Fitting a minibinder to ribosomal RNA large subunit methyltransferase H

This site posed a problem of mixed chemistry. On the Bacteroidota ribosomal RNA large subunit methyltransferase H, leucines, methionines and aromatic rings lay among glutamates, glutamines and arginines. A binder had to cover the oily surface without stranding polar groups that gave up water. No affinity experiments backed what follows: structures and outcomes alike were predictions.

The target sequence was: MYVYLEQYWKPGLNKPVMKLSIVQVGKTDSRYLNEGLSLYYSRIRKMITLEIITVNTSRDSANKPWAVRKNEEADKIAEQFKKGDIIVLLDEAGEQMDSRSFASFIQKMMNTGPRRIVFIIGGSFGINDELKKSANRIIALSRMTFSHQMVRLLFAEQLYRAFTILKGIPYHHD

The starting binder, a helical protein of 68 residues, was: HKKTEEEIKAEYKKKYEEVANQSKSPELKKYLLKLGDEVLAKAAGDNLKMILGTVLRFMILMVEEHNK

The first mutant was L28F/E65Q. Binder L28, on the second helix, had leaned on target Y32, and E65, on the third, on target L39. By the model, the pair made binding less likely. Both new side chains kept those partners, and nearby contacts were added, so the contacts offered no clear explanation.

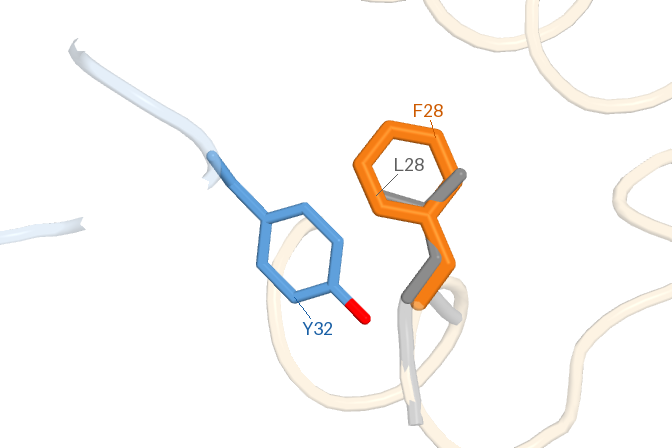
L28F beside target Y32, with the old side chain gray, the new one orange and target residues blue. In every panel, a dashed line is a polar contact in that particular model; the text counts only contacts that most of the models share.

F58M changed a third-helix ring that had rested against target G36 and L153. Predicted binding became far less likely. Methionine kept both neighbors and reached target Y40, but binder L61 and H66 lost contact with target L39 and Y32, respectively. Glycine leaves room on a helix surface, and a broad, rigid ring probably filled it better than a flexible chain.

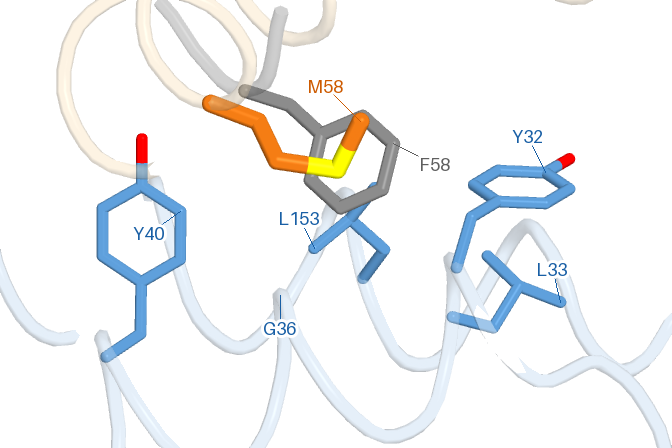
F58M among target Y32, L33, G36, Y40 and L153.

Next came M62Q/E65Y, where binder M62 had touched target Y32 and E35, and E65 had touched target L39. This mutant was less likely to bind, by the model. Glutamine stayed by Y32 and hydrogen-bonded to E35, while tyrosine lay against E35 instead of L39. Binder L61 also left L39, and R57 left target Y171. The lost nonpolar cover may have outweighed the new bond, though neither mutation was tested alone.

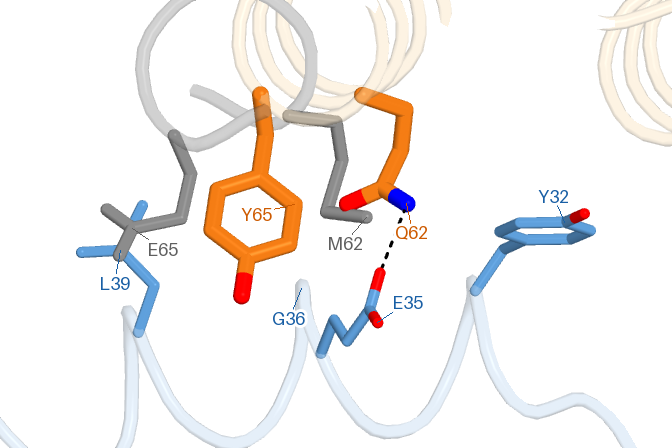
M62Q/E65Y near target Y32, E35, G36 and L39.

L61R replaced a third-helix leucine lying against target L39 and Y40. The model rated binding less likely. Arginine kept L39 but lost Y40 and came close to target R43, where repulsion between positive charges was a plausible cost.

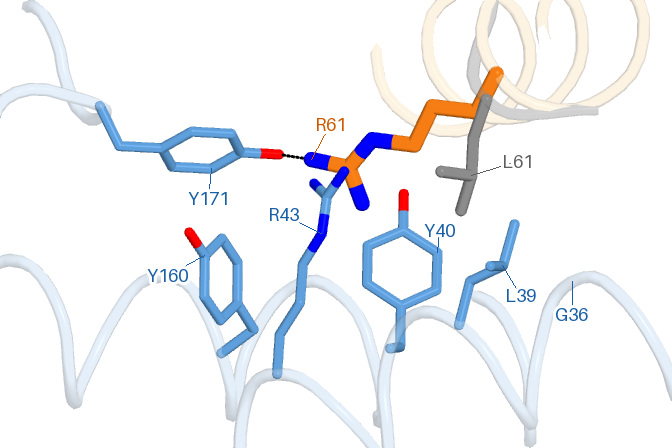
L61R with target L39, Y40, R43 and their neighbors.

K42E reversed a charge on the second helix, where lysine had rested on target F146. The predicted chance of binding hardly moved, and the starting design remained the best so far. Glutamate only grazed target M144, suggesting that the lysine's contact with F146 had contributed little.

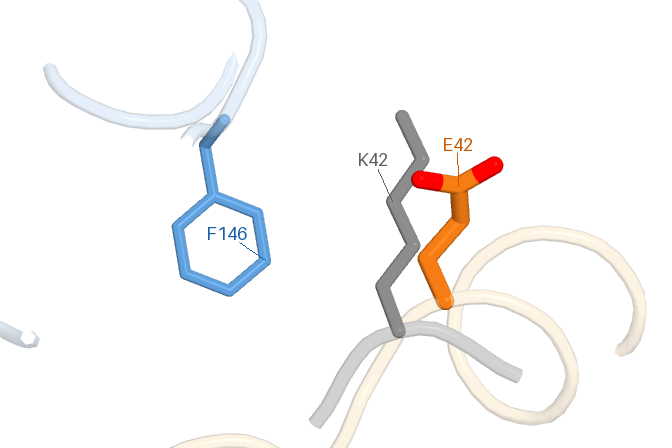
K42E beside target F146.

In E27W/F58L, binder E27 had touched and hydrogen-bonded to target Y32, while F58 had covered target G36 and L153. The mutant was far less likely to bind, and the model could not place it with confidence. Losing the ring would fit the F58M result, but the bulky tryptophan could also have been responsible.

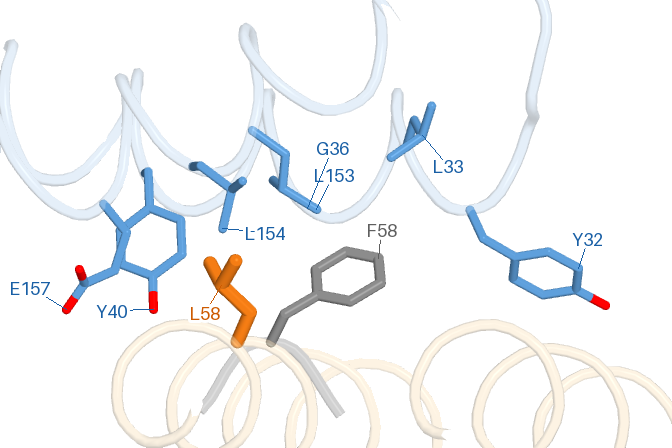
F58L, with target residues including G36, Y40 and L153.

V39F altered a second-helix valine that had only brushed target M150. By the model, binding became more likely, and this mutant became the best design so far. Phenylalanine reached target F146, M150 and L154, and binder K42 also met M150. The larger side chain apparently filled a hydrophobic space that valine had been too short to occupy.

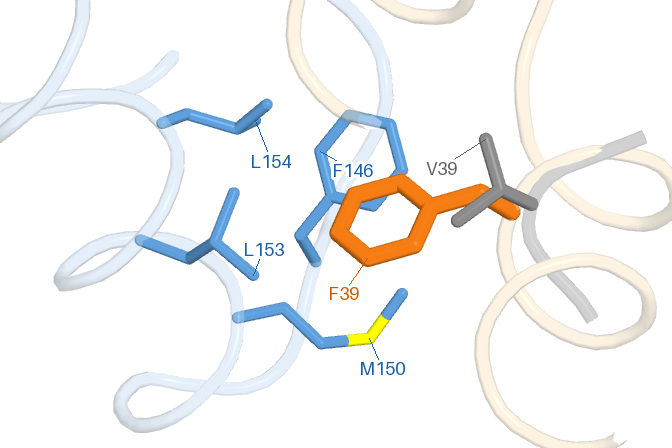
V39F among target F146, M150, L153 and L154.

On that background came A44G/M50Q. Binder A44, in a loop, had touched target M144, and M50, on the third helix, had lain against target Q158. This mutant was predicted to be more likely to bind, and both mutations were carried forward. Glycine made only glancing contact, while glutamine hydrogen-bonded to Q158. Binder D46 gained a hydrogen bond to target Q96 and binder L35 met target L153, although I51 left target F146. An amide may have suited its polar neighbor, or glycine may have eased the turn; the effects could not be separated.

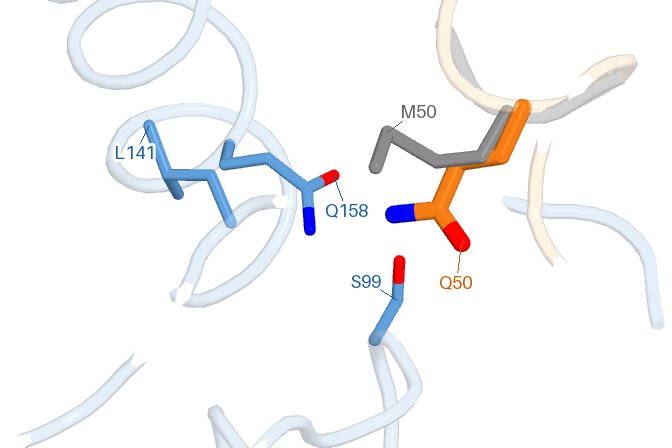
M50Q near target S99, L141 and Q158.

E27K changed the second-helix glutamate that touched and hydrogen-bonded to target Y32. The model found binding about as likely as for the best design so far, so the mutation was not kept. Lysine stayed against the ring without the hydrogen bond, which therefore seemed dispensable.

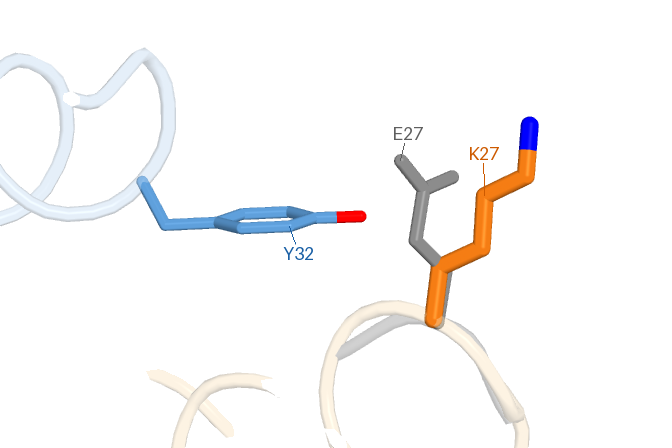
E27K beside target Y32.

N47M replaced a loop asparagine that hydrogen-bonded to the backbone of target L141. The predicted likelihood of binding stayed about level, and asparagine was retained. Methionine lay against target Q96 and S142, and binder I51 regained target F146. The added packing perhaps made up for the missing bond.

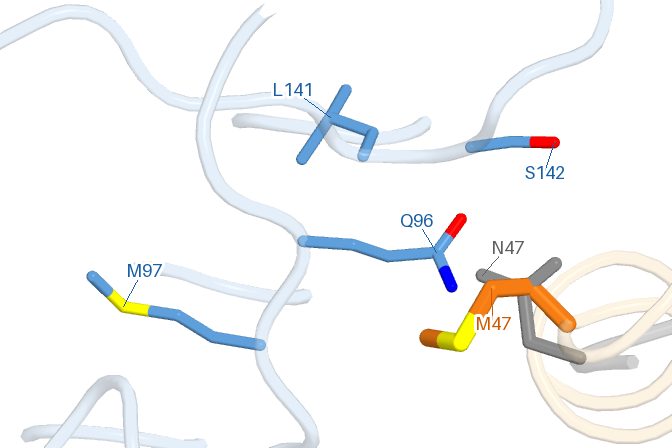
N47M among target Q96, M97, L141 and S142.

Y31L changed a second-helix tyrosine that had rested against target S30 and Y32. Binding, by the model, was far less likely. Leucine kept only Y32, and binder L35 lost target L153. The tyrosine's reach and flat ring may have helped seat this helix, with its hydroxyl available to polar groups nearby.

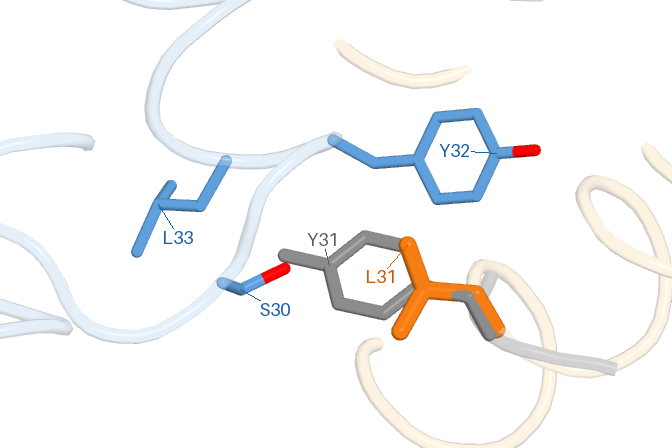
Y31L near target S30, Y32 and L33.

L61M returned to the binder leucine beside target L39 and Y40. It left the modelled chance of binding essentially unchanged and was not adopted. Methionine held both partners and extended to target G36 and R43. Together with L61R, this suggested that the position tolerated a change of shape better than a positive charge.

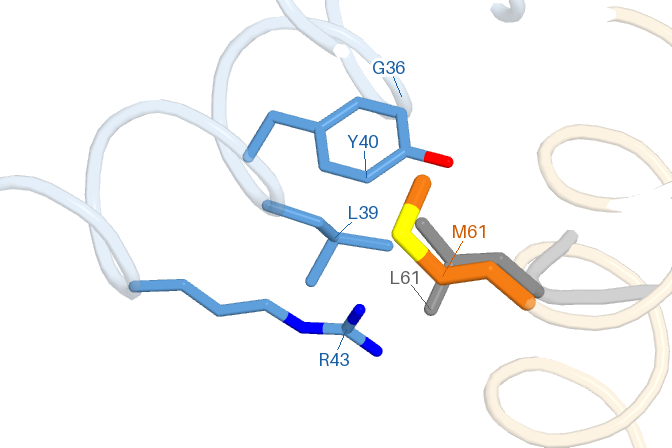
L61M among target G36, L39, Y40 and R43.

E27K/M62K changed two binder residues flanking target Y32: E27 had hydrogen-bonded to it, and M62 had touched both it and target E35. The model judged this mutant far less likely to bind and gave no reliable placement. Since E27K alone had been neutral, suspicion fell on M62K, by itself or in combination. Despite the nearby glutamate, a charged tip may have been a poor substitute for methionine against the ring.

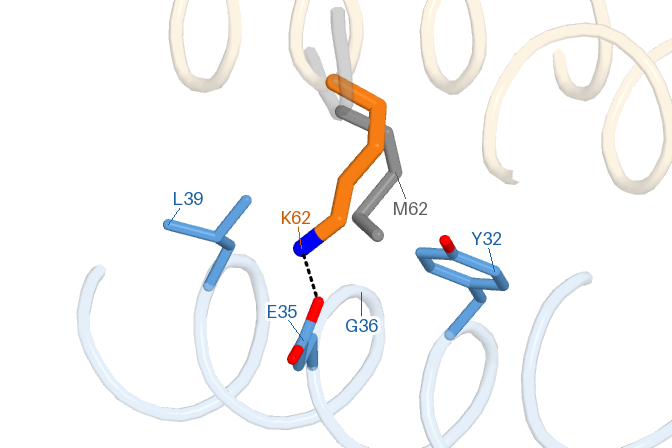
M62K with target Y32, E35, G36 and L39.

In E27I/R57L, binder E27 had again been bonded to target Y32, while R57, on the third helix, had lain against target Y171, close to the like charge of target R161. Binding was predicted to be far less likely. No trustworthy arrangement emerged, leaving no new contacts to interpret. Arginine's long reach toward Y171 may have mattered more than any repulsion, but isoleucine at 27 was never tested alone.

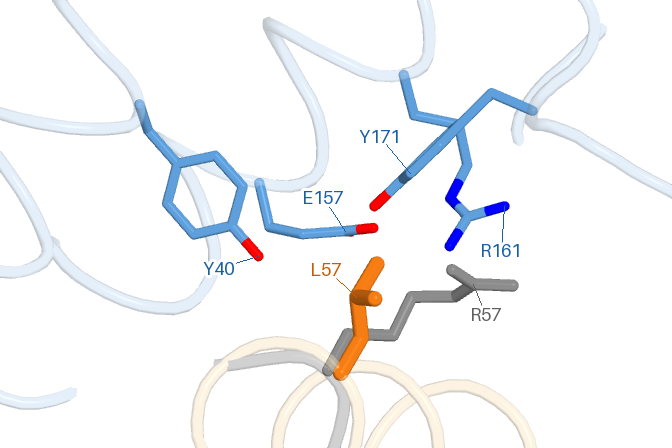
R57L laid onto the earlier design's pose, with target Y40, E157, R161 and Y171.

T54S removed a methyl group from a third-helix threonine that had touched target L154 and E157 and hydrogen-bonded to E157. This mutant was more likely to bind, by the model, and was kept. Serine lost L154 but hydrogen-bonded to both E157 and target Q158. Binder Q50 and Y31 gained hydrogen bonds to the backbones of target M97 and L33, respectively. The smaller side chain probably let the helix settle into a better polar fit.

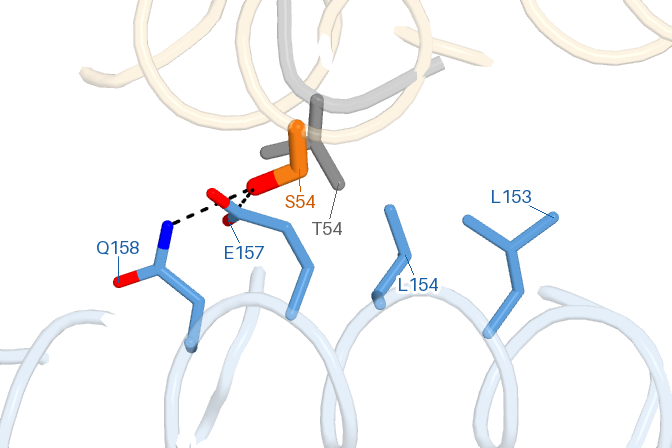
T54S among target L153, L154, E157 and Q158.

The best design overall thus carried V39F/A44G/M50Q/T54S. It had a confidently predicted interface and was far more likely to bind than the starting design, by the model.

Its sequence was: HKKTEEEIKAEYKKKYEEVANQSKSPELKKYLLKLGDEFLAKAGGDNLKQILGSVLRFMILMVEEHNK

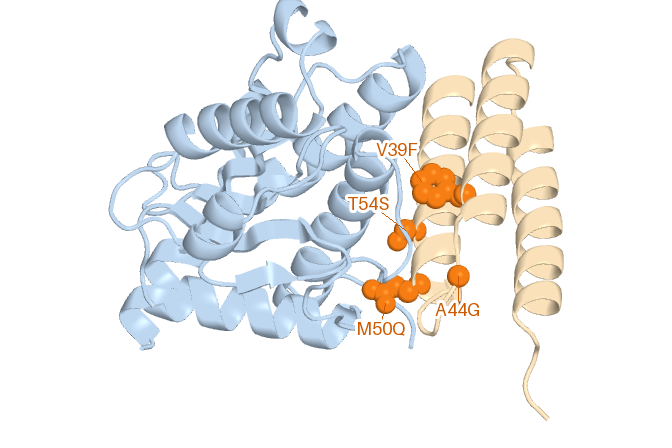
The final complex, with the target pale blue, the binder pale orange and side chains that differ from the start as orange spheres.

What the predictions favored was aromatic bulk at three binder positions: F39 against target F146, M150, L153 and L154; F58 over target G36 and L153; and Y31 beside target Y32 and L33. Around these, they favored uncharged, oily side chains, with leucine or methionine at 61 against target L39 and Y40, and probably methionine at 62 against target Y32.

Facing target E157 and Q158, the model preferred a small hydroxyl at binder 54. Glutamine at 50 and glycine at 44 were supported only as a pair, and the case for keeping arginine at 57 rested on a double mutant. Binder positions 27, 42 and 47 tolerated the single mutations tried. The changes to avoid, by these predictions, were trading the rings at 31 or 58 for aliphatic chains, putting a positive charge at 61 near target R43, and probably placing a polar or charged side chain at 62.